Our target is alkyl hydroperoxide reductase C, a bacterial enzyme that breaks down peroxides. Its site is built from loops and parts of nearby helices and strands, with an arginine-rich patch alongside a stretch of tyrosine, proline and leucine side chains.

Here is the target: MKYWLVALLIYSLPLQALQLGDAAPDFEAETTMGAVHLDHWRKDHWVVLFSHPASFTPVCTTELAAVERLQGAFEKRNVRPLALAVSPLGDLKKWLDDIEESQGVRPSFPVISDQSRNISTRYGMMHPRSNNVTTVRSVFIIDPRGRIRLKIDYPPSIGRNFDEILRAIDALQTSYRYPVLTPADWQPGDNAIISPKLSDGDSKALFPDQEEAILPYLKYTPLP

And here is our starting design, a 64-residue minibinder: SELKINTDGMTIEEVEAFIAVMLRFLKKFMGSGDDSVENVNMINFLKQALKIYRKKLAELKAAQ

Structure prediction before any mutation:
């Protein structure tokens, strides 16, 4: 029988990359702030999970400080930042001292010690042709229902723009609360596009303050 | 982070009409079998909107 050859071929297929709309894989991890169980930690919050290649490195040091300076902005948006590095927990704790001394702030959000690389591998943060030892700079935005809504990978050479991450969260939260889409280059406070899933009559009922339609599928409305 | 809808100045008839629209949509989207994030978000919007309009209706009827 040749069925074992078919079974071997099936097992050799690469794992599927996480896609938008997928449930974020659950995990339990040690962090600089104690153990975190992702599904419990998230509860009814948004999560920004982001990887850092390694502790005691220059770009990562500036990034953890930038996130700490934005804690008020994350809290205002009901968002919990969650960082990850493939470093032992003891090293991460010592690294927080360096960040405080050099950057003037101490990260008060959890930093996952993913020494086993189990979480990094499950989330596709390990890109062997970029670096075979550490992660790239991944960002995952997870909604309160535990679904992946945005993911971006940055090469290790580029420090991330956390103001853009906040803008993307604002856009995601707008479409989470209202049946709308955000147009290109949208900024918080701009009009939004009414979902084309709504008929003309239905859209007028739900959004009575809508502007005159530009196209049958391009209708703008203010939001509160 | 909660849904905000302006109901100021609405009449009982207007609120009742909006409730009817929301219920029709909720039936449509819940009955589709679509478990996509976009469909779930629509369902949750409609449920929250219904809560707001039903509260407004009760307030208006109590004020009659």
């Amino acid at each position: 029988m040749k069925y074992w050859l078919v079974a071997l071929l099936i097992y050799s297929l690469p794992l599927q990359a996480l896609q938008l709309g997928d449930a974020a894989p659950d995990f339990e991890a040690e962090t600089t702030m104690g153990a975190v169980h992702l599904d419990h930690w998230r509860k009814d919050h948004w999560v920004v999970l982001f990887s850092h290649p390694a502790s005691f490195t220059p770009v990562c040091t500036t990034e953890l400080a930038a996130v700490e300076r934005l804690q008020g902005a994350f809290e205002k948006r009901n968002v919990r930042p969650l960082a990850l590095a493939v470093s032992p927990l003891g090293d991460l704790k010592k690294w927080l001292d360096d960040i405080e001394e050099s950057q003037g702030v101490r990260p008060s959000f959890p930093v996952i010690s993913d020494q086993s690389r189990n979480i990094s591998t499950r989330y596709g943060m390990m890109h062997p042709r970029s670096n075979n030892v550490t992660t790239v700079r991944s960002v995952f935005i997870i909604d309160p229902r535990g679904r992946i809504r945005l993911k971006i990978d940055y090469p290790p050479s580029i420090g991330r723009n956390f103001d853009e991450i906040l803008r993307a969260i604002d856009a995601l939260q707008t479409s989470y609360r209202y049946p709308v889409l955000t147009p290109a280059d949208w900024q918080p406070g701009d009009n939004a596009i009414i979902s084309p899933k709504l008929s003309d009559g239905d859209s007028k009922a739900l959004f009575p303050d809508q502007e005159e339609a530009i196209l049958p599928y391009l209708k703008y409305t203010p939001l509160p | 982070s909660e849904l905000k809808i302006n109901t100021d100045g609405m009449t009982i008839e207007e609120v009742e009409a909006f409730i009817a629209v929301m219920l029709r949509f909720l039936k449509k989207f819940m009955g589709s079998g679509d478990d996509s994030v976009e469909n779930v978000n629509m369902i949750n919007f409609l449920k929250q909107a219904l809560k707001i309009y039903r509260k407004k209706l009760a307030e208006l009827k109590a004020a009659q």

Every structure we discuss, and the effect of every change, is computed rather than measured.

At the outset, the binder's opening loop lies against target Tyr178, and its first helix covers target Asp202, Ala205 and Leu206. Its second helix runs from the target's Arg145, Arg147 and Arg149 across to Pro179 and Leu198. Each round alters the best design so far, which we call the incumbent.

We begin with Phe18Val/Phe25His, in the first helix, which probably boosts affinity, according to the model. Binder Phe18 rests on target Ala205, while the smaller valine only grazes Ala205 and Leu206. At position 25, histidine gives up phenylalanine's contact with target Leu206, but stays against Asp202 and adds a hydrogen bond to it. A polar ring may suit that acidic neighbour better, though we cannot credit either change alone. Both carry forward.

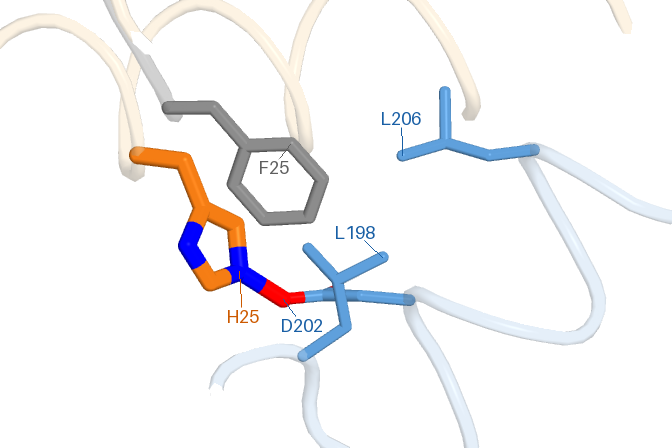
Phe25His beside target Leu198, Asp202 and Leu206, with the old side chain in gray, the new one in orange and target residues in blue. Each close-up shows one of several predicted models, with close polar atoms joined by dashes; only those that persist from model to model count as bonds in the text.

The Asn41Trp variant is predicted to bind far less avidly than the incumbent. In the second helix, Asn41 hydrogen-bonds to target Arg145 and leans on Tyr176. With tryptophan, the model cannot place the binder reliably. Presumably this polar spot cannot take such a bulky ring, and asparagine stays.

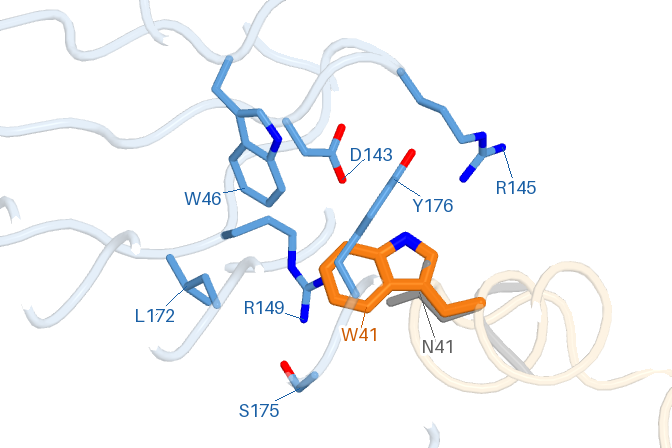
Asn41Trp among target residues including Arg145, Arg149, Ser175 and Tyr176.

The computed outcome of Met42Glu, one residue along, is a large loss of binding. Methionine lies against target Pro179 and Leu198, and the variant has no dependable bound arrangement. The likely cost is pressing a charged group, which prefers water, onto a nonpolar surface. We keep methionine.

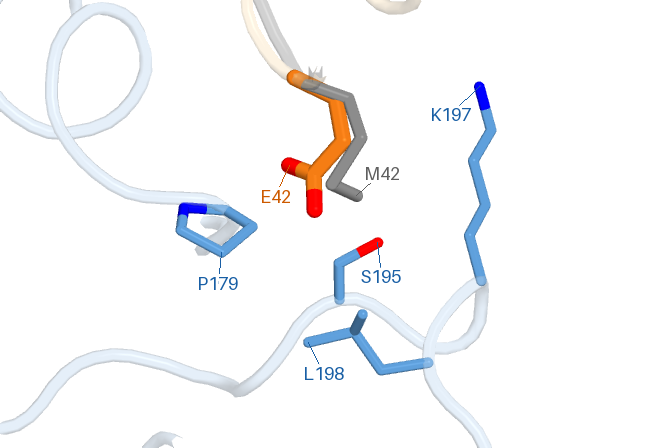
Met42Glu, overlaid on the earlier design's pose, with target Pro179, Ser195, Lys197 and Leu198.

For Leu3Lys, in the opening loop, the modelled interface binds worse. Leucine sits against the ring of target Tyr178, and with lysine the binder's placement becomes uncertain. A flexible, charged chain is probably a poor substitute for that hydrophobic contact, so the incumbent stands.

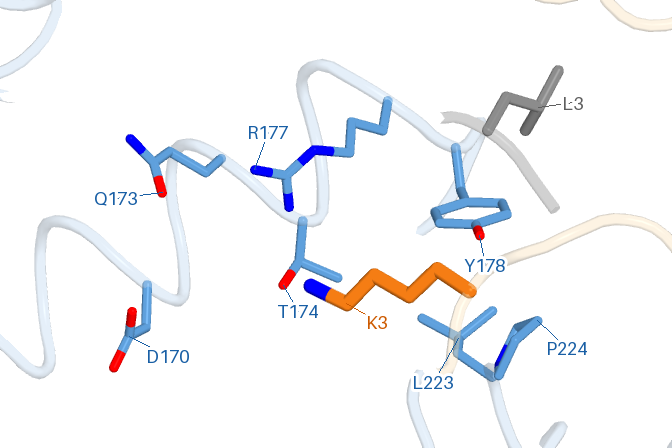
Leu3Lys, overlaid on the earlier design's pose, near target residues including Arg177, Tyr178 and Pro224.

Next to the incumbent, Val37Tyr is expected to bind worse. From the second helix, valine fits against target Gly21, Arg147 and Arg149. Tyrosine keeps only Arg149, and binder Val40 also loses touch with target Arg145. This suggests that the larger ring nudges this part of the helix away. Valine remains.

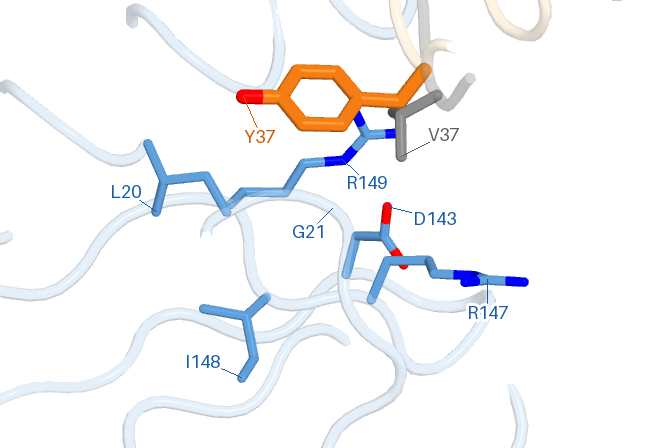
Val37Tyr with target residues including Gly21, Arg147 and Arg149.

Ser1Asp, at the tip of the opening loop, yields a binder predicted to be about equivalent to the incumbent. Either residue hydrogen-bonds to target Arg177 through the backbone, which may be why the side chain matters little. Serine stays.

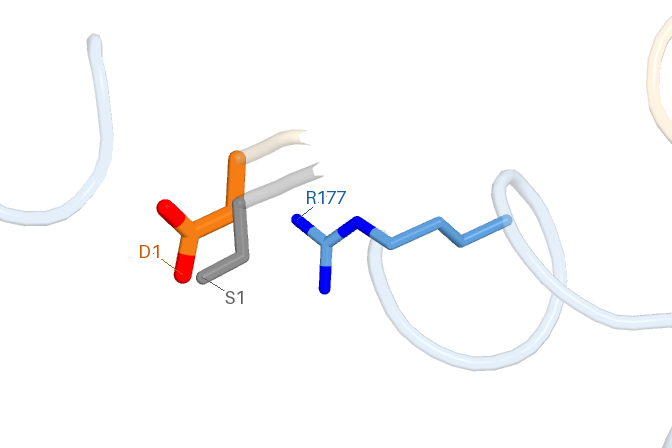
Ser1Asp beside target Arg177.

Per the model, Phe45Tyr probably raises affinity. In the second helix, phenylalanine touches target Tyr178, Pro179 and Leu206. Tyrosine keeps Tyr178 and Pro179 but leaves Leu206, and its hydroxyl shows no new hydrogen bond, so the contacts do not explain the gain. Tyr45 joins the incumbent.

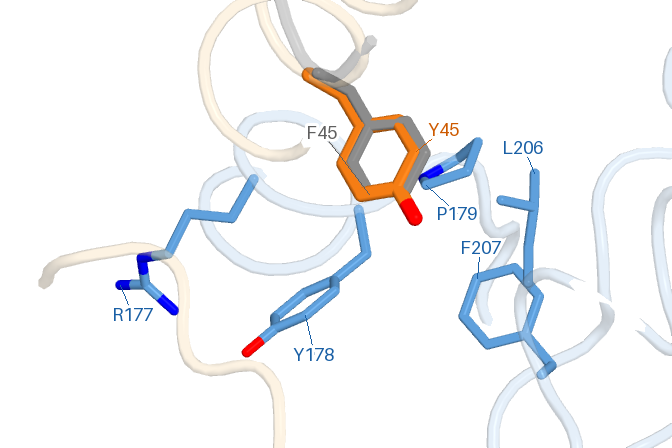
Phe45Tyr with target Arg177, Tyr178, Pro179, Leu206 and Phe207.

The Asn44Val variant is predicted to bind less avidly than the incumbent. Both side chains merely brush target Arg145, leaving no clear cause at the interface. Valine's branching near the backbone might sit poorly at this point in the second helix, but that is conjecture. We retain asparagine.

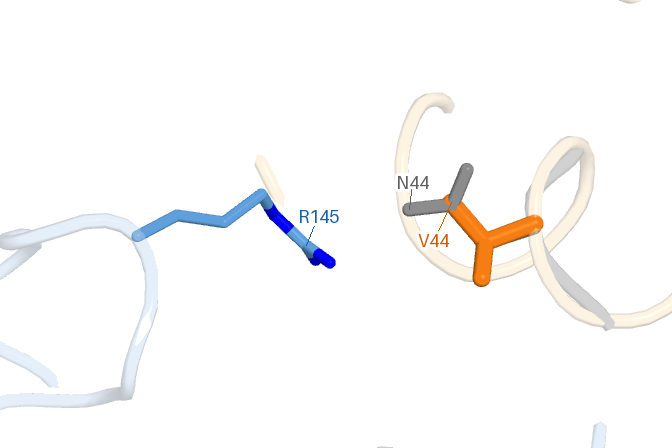
Asn44Val beside target Arg145.

The modelled outcome of Val37Trp is a large loss of binding. Where valine nestles against target Gly21, Arg147 and Arg149, tryptophan leaves the model unsure how the binder docks. Taken with the tyrosine round, this points to a space too tight for aromatic rings. Valine again remains.

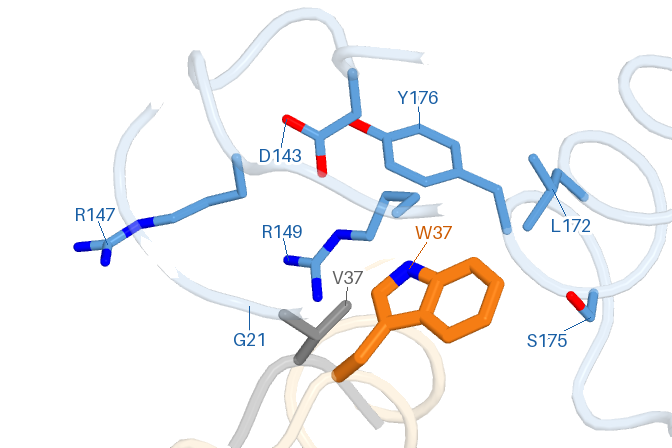
Val37Trp among target residues including Gly21, Arg147, Arg149 and Tyr176.

With Ser1Asp, now tried on the design carrying Tyr45, the computed interface binds much as before. This time a salt bridge to target Arg177 replaces the backbone hydrogen bond. A charge pair at a chain end, probably mobile and surrounded by water, may add little. The incumbent keeps serine.

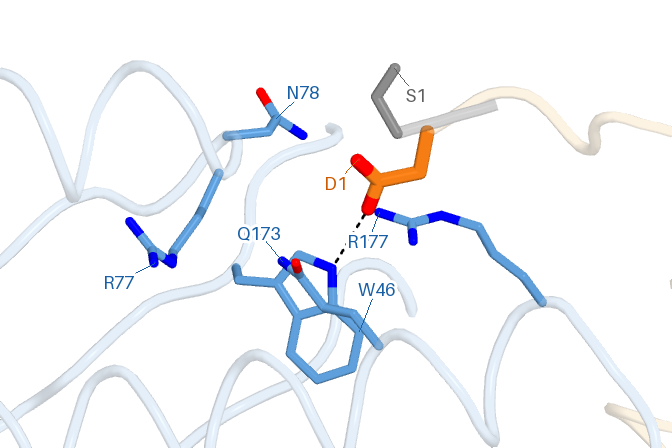
Ser1Asp with target Trp46, Arg77, Asn78, Gln173 and Arg177.

Compared with the incumbent, Asn41Asp is expected to bind better. Asparagine's hydrogen bond to target Arg145 gives way to salt bridges with Arg145 and Arg149, while the contact with Tyr176 survives. Unlike tryptophan, aspartate is nearly the same size as asparagine, so it plausibly answers the arginines' positive charge without disturbing the fit. Asp41 carries forward.

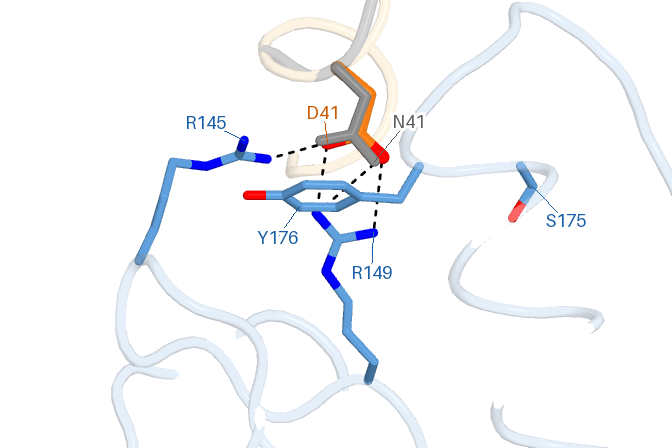
Asn41Asp with target Arg145, Arg149, Ser175 and Tyr176.

Met22Ile, in the first helix, yields a tighter binder in the prediction. Both residues rest on target Leu206, so the partner alone does not tell us why. Perhaps the less flexible isoleucine gives up less freedom on settling there. It enters the incumbent.

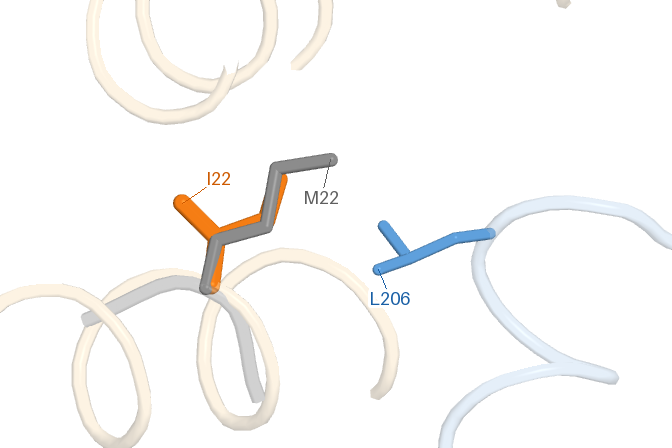
Met22Ile beside target Leu206.

According to the model, Tyr45Phe probably leaves affinity about where it is. In the current incumbent, tyrosine rests only on target Pro179. Phenylalanine reaches Tyr178 and Leu206 as well, but binder Val21 loses its own contact with Leu206. These shifts may cancel, and tyrosine's earlier advantage seems to depend on the surrounding sequence. Tyr45 stays.

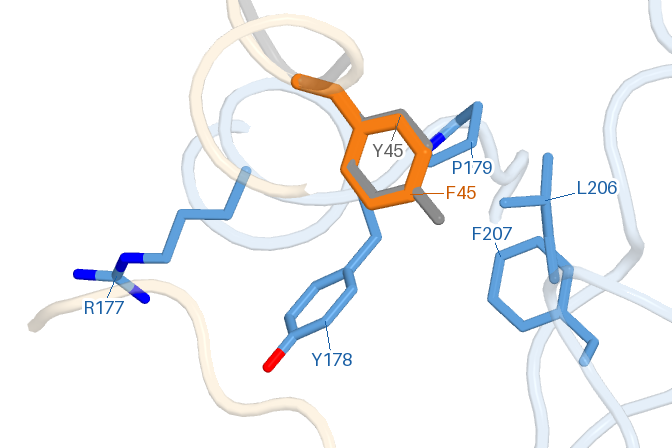
Tyr45Phe with target Arg177, Tyr178, Pro179, Leu206 and Phe207.

The Leu3Met variant is predicted to bind about as well as the incumbent. Methionine meets target Arg177 and Tyr178 just as leucine does, and binder Tyr45 picks up a contact with Tyr178 to no evident benefit. Recalling lysine, we can infer that hydrophobic character matters more here than exact shape. We keep leucine.

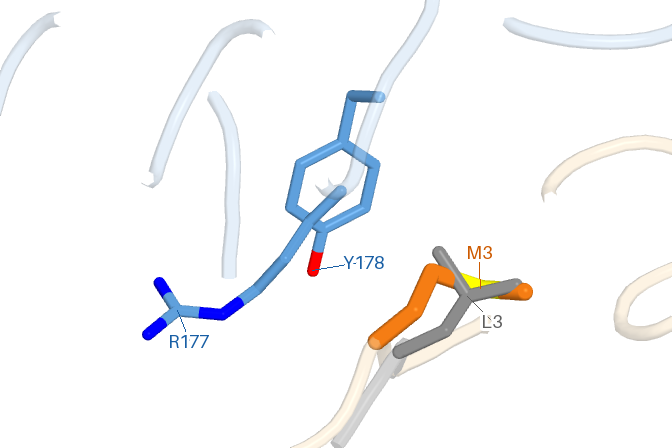
Leu3Met beside target Arg177 and Tyr178.

The computed outcome of His25Leu is a gain in binding. Histidine touches target Leu198 and Asp202 and hydrogen-bonds to the latter, whereas leucine simply lies against Asp202. Elsewhere, binder Tyr45 gains target Tyr178, and binder Val21 loses target Leu206. These exchanges offer no clear explanation, but they suggest the hydrogen bond is dispensable, and caution us against crediting it for the first round. Leu25 is kept.

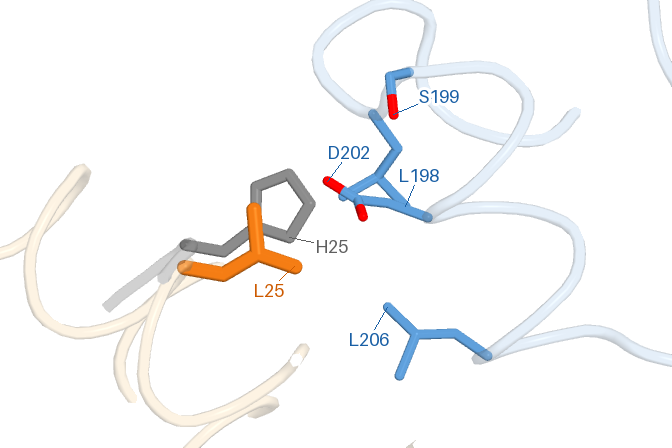
His25Leu with target Leu198, Ser199, Asp202 and Leu206.

That leaves Phe18Val/Met22Ile/Phe25Leu/Asn41Asp/Phe45Tyr as our best design overall. Its interface is modelled with confidence, and it is predicted to bind far better than the start.

Here is its sequence: SELKINTDGMTIEEVEAVIAVILRLLKKFMGSGDDSVENVDMINYLKQALKIYRKKLAELKAAQ

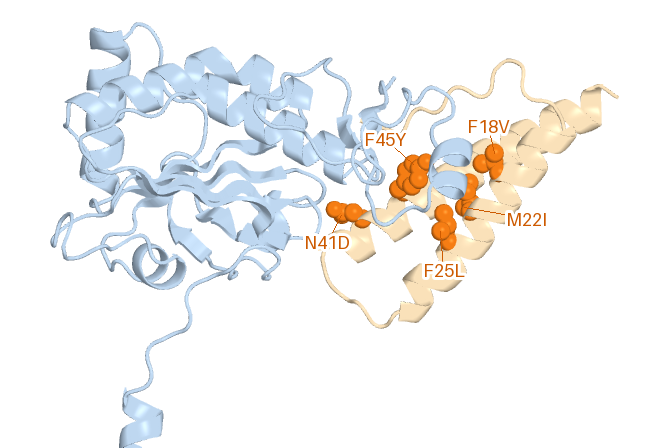
The whole final complex, with the target in pale blue, the binder in pale orange and side chains that differ from the start as orange spheres.

So what does this target want from a binder? At the arginine patch, the predictions favor compact side chains: aspartate at binder position 41, pairing with target Arg145 and Arg149, and valine at 37. On the nonpolar stretch, they favor methionine at 42 against target Pro179 and Leu198, leucine or methionine at 3 against Tyr178, and isoleucine at 22 against Leu206. Position 45 carries an aromatic ring, with tyrosine matching or beating phenylalanine, and at 25 leucine is preferred to histidine.

Around these, the modelled binder makes backbone hydrogen bonds from its opening loop to target Arg177 and Tyr178. It also forms salt bridges from Arg24 to target Asp202 and from Glu38 to target Lys197, though no round tests those pairs. The predictions argue against large rings at binder positions 37 and 41, valine at 44, and charged residues in place of the hydrophobic ones at 3 and 42.